Mutations in a minibinder directed at a cyanobacterial MgtE domain-containing protein

The target is a magnesium transporter MgtE intracellular domain-containing protein from Cyanophyceae, possibly represented here by a single domain. Its site is largely helical and mixes hydrophobic side chains with polar and acidic ones.

Target sequence: MSPYEENILTFVYILQTQPELLTAQDRTDVLELLATLPDDVEEISNAIALWYETRPQILDAILNMPIEDLDSLRAAGGRSTPITGAESKEMIENSVTQSRDSKKSDSSSSSTKKE

Starting sequence of the 68-residue binder: SEEEKEEIMRELDRYLAEYAEAVRRYGAGSEEAERIYEEIRELLRLLLVFFFDREAYKEFYDRLRALQ

This is the structural model for those sequences.
């Protein structure tokens, strides 16, 4: 796995597991950033690293992510096949807009069947 | 490449020494110190962007922060 793929997958993992680290503006910024980039894994990886390096809370989460969590993410992908630039963008976009809901039940807005 | 990463790390060592001297001579807010700080940040970014070497990044970043 290239360092570019590793960085993208690490960022996706943080988006999915610690969405609270990004503000609403951060999410908008990421989506706007992706819209400016070619479908190229290296360019996408470089841009997101530059983006999060200036944000200490996100950078700290990236730097301290256990290697075993990253191994779990790779295994969940099912194959060590290279991701494309288009797939990279989709993974990040989906994680910014959707993965929060799948990772965490929205308990303040969820209807409970046992009421 | 591993050789390129080692070169970056050697440059970081050298620039961190220069930064410490600039802070001592001119102060942390001086133009000289800030110029060297920017060089260090650029090299740190390479470790993260091209190598995704989080441990090396942390080591040098912590050293940089200790000098401020």
């Amino acid at each position: 796995m290239s360092p570019y793929e590793e960085n993208i997958l690490t960022f996706v993992y943080i988006l999915q597991t610690q969405p609270e680290l990004l503000t609403a503006q951060d999410r908008t910024d990421v989506l706007e950033l992706l819209a400016t980039l070619p479908d190229d894994v290296e360019e996408i990886s470089n841009a997101i690293a530059l983006w999060y390096e200036t944000r200490p809370q996100i950078l700290d989460a990236i730097l301290n992510m256990p290697i075993e969590d990253l191994d779990s993410l790779r295994a969940a992908g099912g194959r060590s096949t290279p991701i494309t630039g288009a797939e990279s963008k989709e993974m990040i976009e989906n994680s910014v807009t959707q993965s929060r809901d799948s990772k965490k039940s929205d308990s303040s807005s969820s209807s409970t069947k046992k009421e | 490449s591993e050789e390129e990463k080692e070169e970056i790390m050697r440059e970081l060592d050298r620039y961190l020494a220069e930064y410490a001297e600039a802070v001592r001579r001119y102060g942390a807010g001086s133009e000289e110190a800030e110029r060297i700080y920017e060089e260090i940040r650029e090299l740190l970014r390479l470790l993260l962007v091209f190598f995704f070497d989080r441990e090396a990044y942390k080591e040098f970043y912590d050293r940089l922060r200790a000098l401020q």

All structures and outcomes here come from computation, and none from experiment.

The starting binder meets the target through its second helix (R41, R45, L48, V49, F50), a loop (F52) and its third helix (R54, Y57). Each mutant is made from, and compared with, the best design so far, called the parent. Residues belong to the binder unless assigned to the target.

L44F, R45L and F52Y together move predicted binding sharply downward. In the parent, L44 grazes target E53, R45 lies against target L50 and E53, and F52 nestles among target E6, N7, T10 and I62. The mutant cannot be placed reliably on the target, and no single mutation can be blamed.

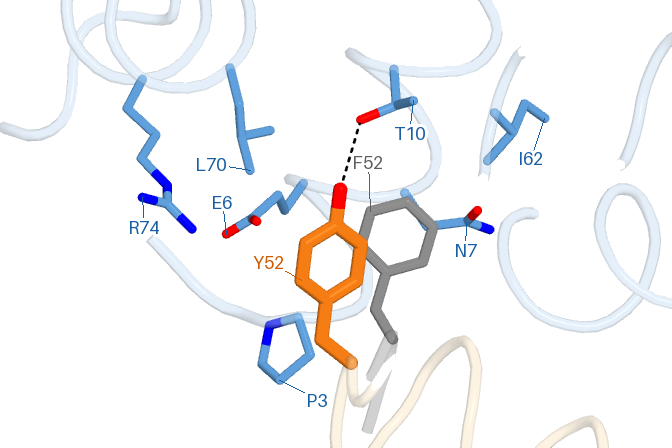
F52Y, with the old side chain in gray, the new one in orange, and target residues including E6, N7, T10 and I62 in blue. Each close-up shows one of several predicted models, with close polar atoms joined by dashes; the text goes by what most predictions agree on, which may be fewer bonds.

Once F51K is introduced at the end of the second helix, the predicted interaction weakens. Both side chains only brush target P3, but L48 loses target Y52, F52 loses target T10, and Y57 loses its hydrogen bond to target E53. The phenylalanine may therefore help position its neighbours.

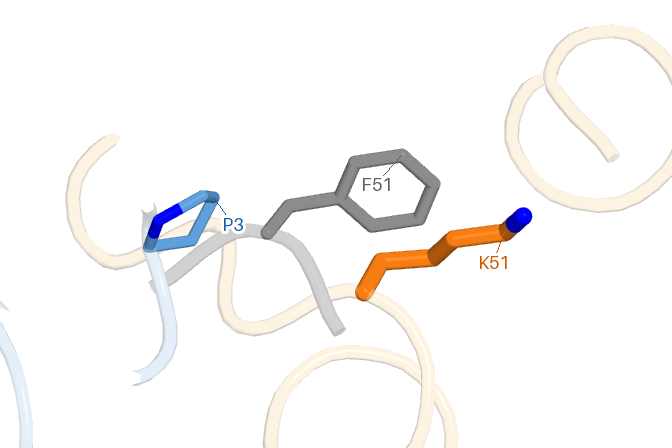
F51K beside target P3.

With Y57F, the binder is expected to bind far more weakly than the parent. Y57 rests on target E53, L59 and L63 and hydrogen-bonds to that glutamate, whereas the mutant has no dependable bound structure. The hydroxyl appears to matter, although that particular hydrogen bond need not be the reason.

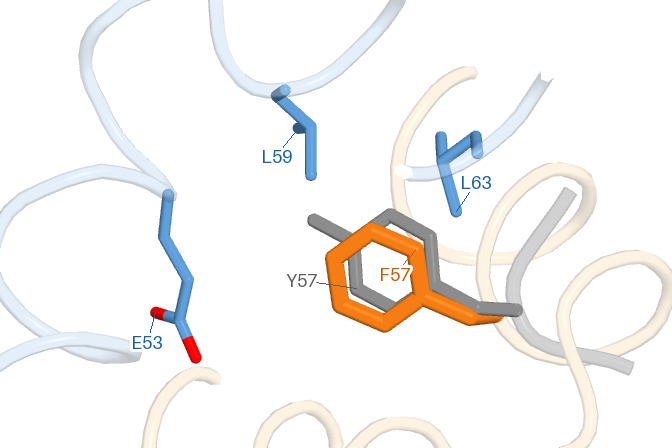
Y57F with target E53, L59 and L63.

As for L48V with F50V, the binder ends up binding much worse in the prediction. The parent sets L48 against target Y52 and E53, and F50 against target Y4; the mutant's position is uncertain. Valine shortens both side chains, but this pair does not separate their effects.

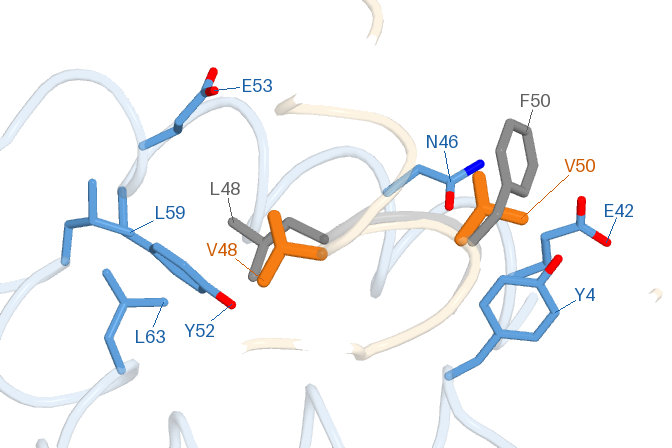
L48V and F50V overlaid on the parent's pose, near target Y4, Y52 and E53.

For R41H with R54W, predicted binding falls steeply, and no credible complex emerges. In the parent, R41 forms a salt bridge with target E53, while R54 hydrogen-bonds to the backbone of target I62 and M65. Neither ring reproduces arginine's flexible reach and charged tip, so either change could be responsible.

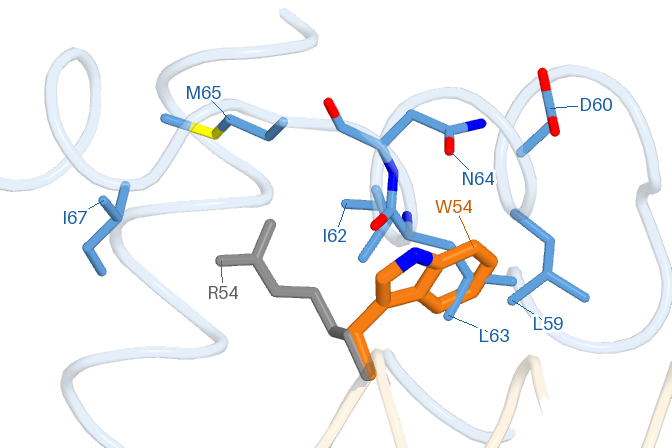
R54W overlaid on the parent's pose, near target I62, L63 and M65.

Once R41N is introduced, the modelled interaction weakens. The salt bridge to target E53 disappears, and asparagine finds no lasting contact in its place, probably because it is too short to reach.

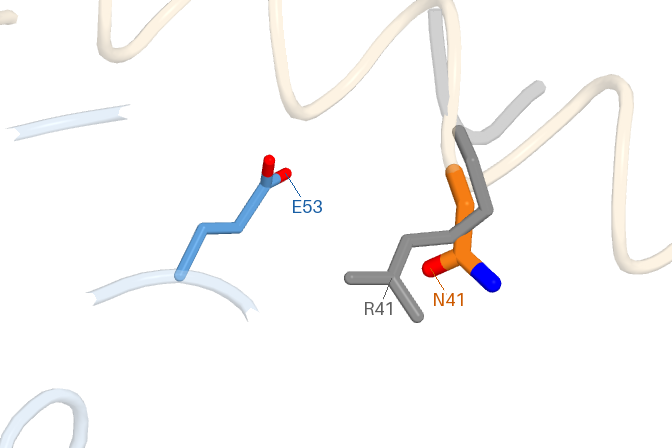
R41N beside target E53.

Carrying R41E and Y57F, the binder is predicted to bind far more weakly than the parent, with no reliable placement. R41E puts a negative charge where arginine pairs with target E53, which could repel it. Y57F is already very damaging alone, however, so the cost of the charge reversal is unknown.

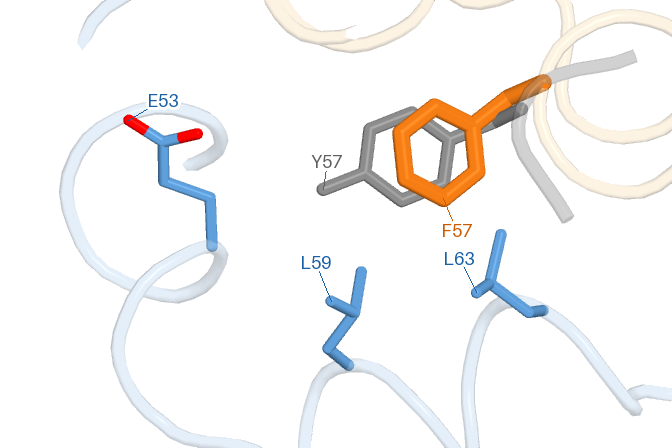
Y57F in the double mutant, with target E53, L59 and L63.

As for L44Y, R45Y and F52S, computed binding ends up much worse, and the bound arrangement is unresolved. The tyrosines replace residues facing target E53, while serine removes the ring that lies against target N7, T10 and I62. Lost loop packing is one plausible cause.

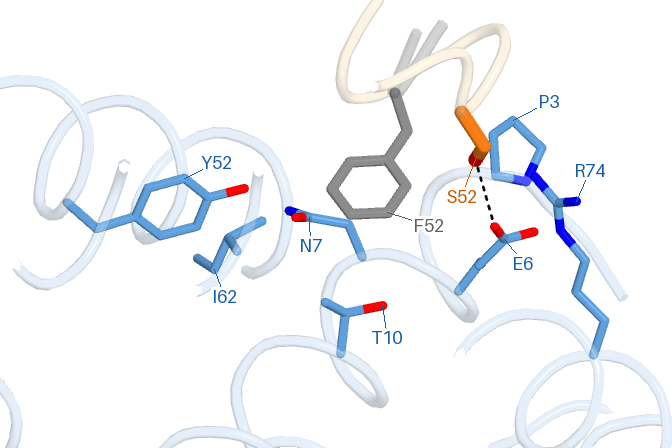
F52S among target E6, N7, T10 and I62.

R45Y with F52L sends predicted binding sharply downward, leaving no trustworthy complex. Tyrosine removes the positive charge beside target E53, and leucine, though hydrophobic, lacks the flat ring that F52 presents to target N7 and T10. Either loss may matter.

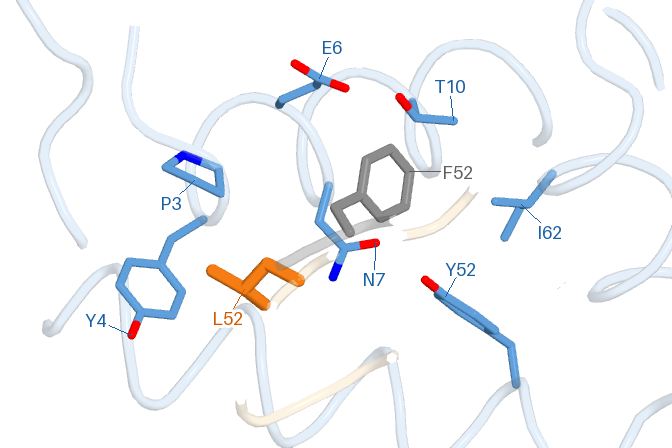
F52L among target E6, N7, T10 and I62.

Once R41T and F52T are introduced, the computed interaction weakens greatly and the binder's position becomes uncertain. Threonine seems too short either to reach target E53 from position 41 or to fill the space F52 occupies by target T10 and I62.

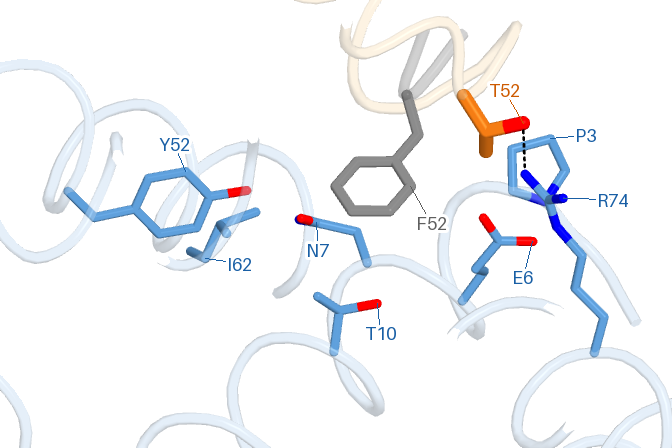
F52T among target E6, N7, T10 and I62.

With L48M, the binder is predicted to bind more strongly than the parent. Leucine touches target Y52 and E53, whereas methionine keeps only the tyrosine. The R41 salt bridge and Y57 hydrogen bond to target E53 also go, as does R54 packing against target I62. A flexible, unbranched side chain may fit better, but the contacts do not explain the gain. This mutant becomes the parent.

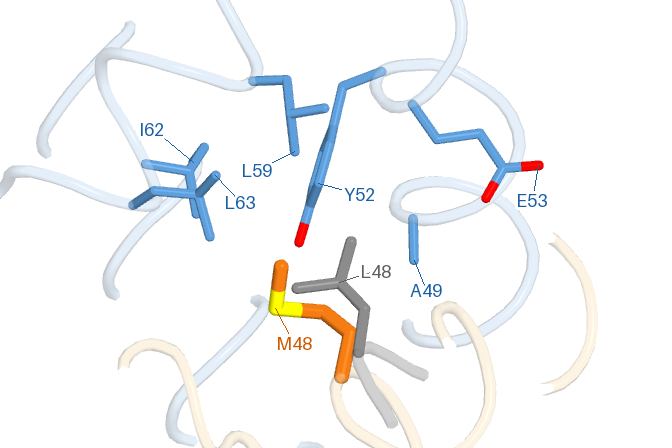
L48M near target Y52, E53 and I62.

As for F50V with A56L, the binder ends up binding better in the model. V50 only skims target P3 and Y4, where F50 leans on that tyrosine, and position 56 in the third helix has no stable target contact either way. V49 trades packing against target N46 for a backbone-to-backbone hydrogen bond with target Y4, and R45 gains target A49. The smaller residue may let the backbones approach, though neither mutation is isolated. Both are carried forward.

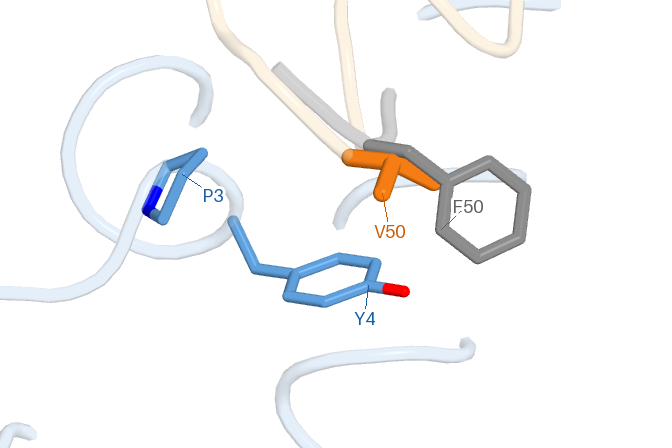
F50V beside target P3 and Y4.

For I8V with V50P, predicted binding drops markedly. Position 8, in the first helix, makes no lasting target contact before or after. P50 rests on target Y4, V49 regains target N46 and Y61 meets target L63, but the V49 backbone hydrogen bond and the R45 contact with target A49 are lost. Proline may distort the backbone that supports this bond.

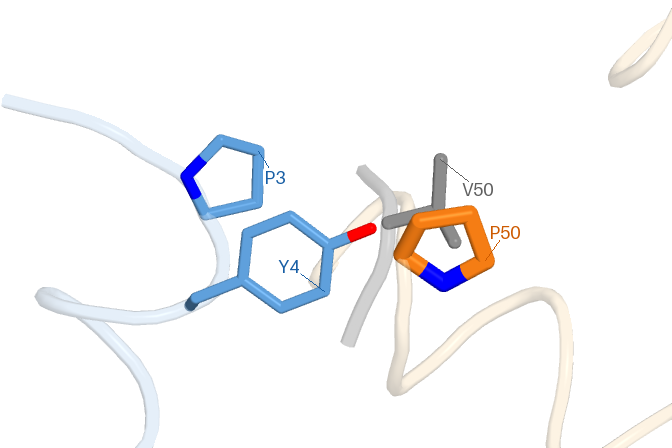
V50P beside target P3 and Y4.

Once R54F is introduced, the predicted interaction weakens severely, with no convincing bound structure. R54 lies along target L63 and M65 and donates hydrogen bonds to the backbone of target I62 and M65. The phenyl ring has no donor, which probably accounts for the loss.

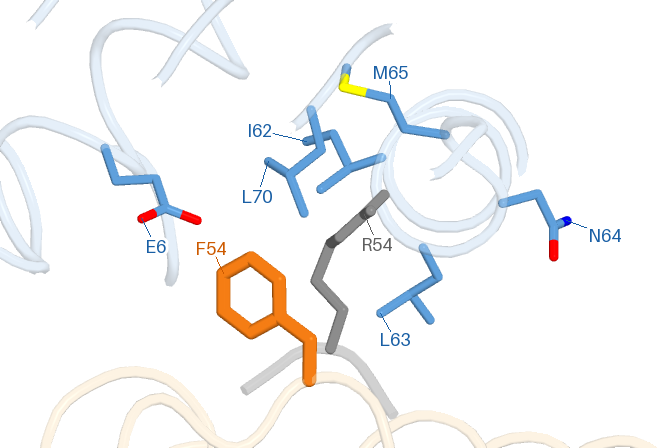
R54F near target I62, L63 and M65.

With R54S, the binder is expected to bind far more weakly than the parent. Serine loses those hydrogen bonds and only grazes target I62 and L63. M48 also leaves target Y52, although V49 picks up target S45 and N46. Polarity without length appears insufficient here.

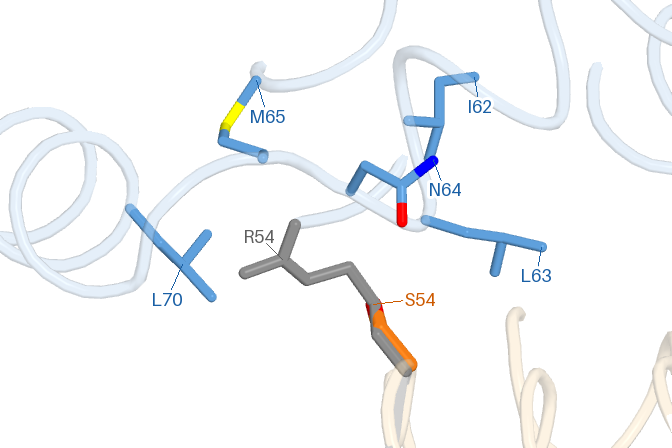
R54S near target I62, L63 and M65.

As for R41F, L46P and D62E, predicted binding ends up better. F41 stays against target E53 but lacks the hydrogen bond that the parent's R41 makes to that residue's backbone. Positions 46 and 62, in the second and third helices, hold no steady contact with the target before or after. M48 shifts from target Y52 to target N7, V49 gains target N46, and K58 gains target L63. This suggests a resettled interface that cannot be credited to any one mutation. All three pass into the new parent.

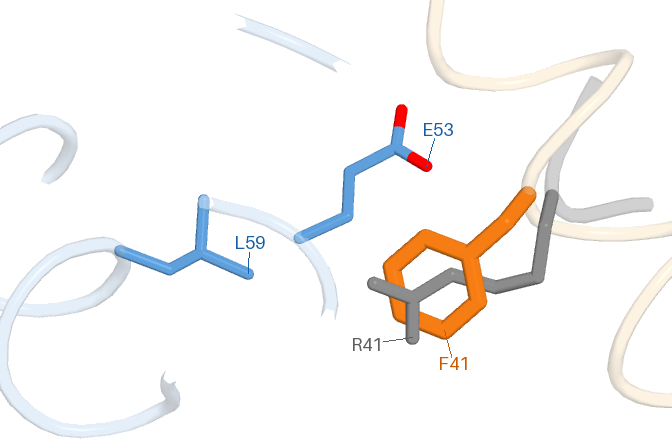
R41F near target E53 and L59.

Y57L moves predicted binding steeply downward, and the mutant cannot be positioned with confidence. In this parent, Y57 covers target L59 and L63 without a hydrogen bond to the target. Leucine is hydrophobic too, so tyrosine's particular size and shape probably matter.

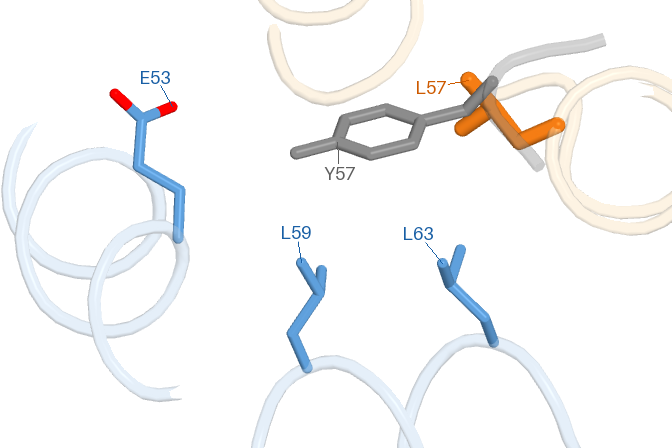
Y57L with target E53, L59 and L63.

Once V49L is introduced, the modelled interaction weakens greatly. Leucine keeps valine's contacts with target Y4, S45 and N46 and adds target N7 and A49, but the backbone hydrogen bond to target Y4 is gone. M48 also loses target I62, and F52 loses target N7. The extra bulk may push its neighbours out of place.

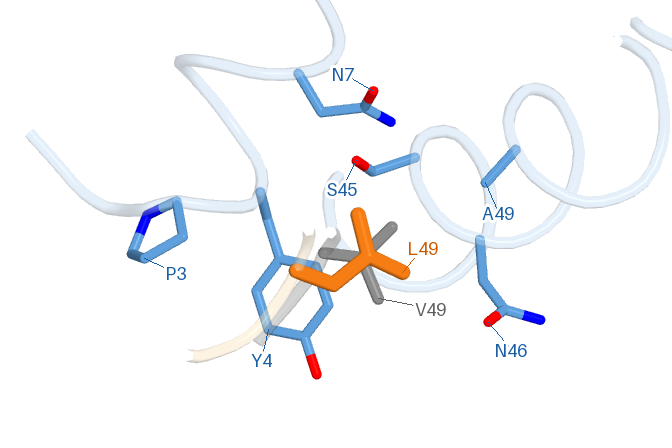
V49L among target Y4, N7, S45, N46 and A49.

The best design carries R41F, L46P, L48M, F50V, A56L and D62E. Its interface is confidently modelled, and it is predicted to bind far better than the starting binder.

Final sequence: SEEEKEEIMRELDRYLAEYAEAVRRYGAGSEEAERIYEEIFELLRPLMVVFFDRELYKEFYERLRALQ

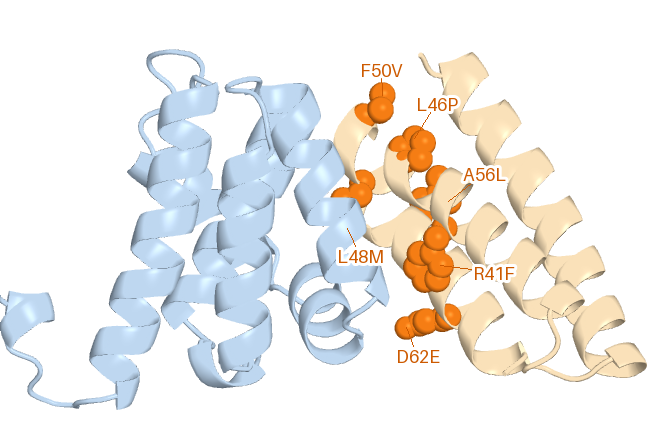
The final complex, with the target in pale blue, the binder in pale orange and the side chains that differ from the start as orange spheres.

Against this target, the predictions favor a closely fitted hydrophobic centre: flexible M48 against target N7 and I62, compact V49 against target S45 and N46 with its backbone bonded to target Y4, and aromatic F52 among target P3, E6, N7, T10 and L70. On the third helix, they favor a long hydrogen-bond donor, R54, for the backbone of target I62 and M65, and tyrosine at position 57 over target L59 and L63.

Around this centre, the favored design places F41 against target E53, which also forms a salt bridge with R45, and keeps a small valine at position 50. Support for these three residues and for F52 comes only from combined mutations. K58 hydrogen-bonds to target N64, Y61 covers target L59 and L63, and R65 pairs with target D60, though none is tested by mutation. The predictions disfavor enlarging V49 to leucine, replacing R54 or Y57, and placing asparagine at 41 or lysine at 51. Less certainly, they also argue against proline at 50 and against replacing R45 or F52.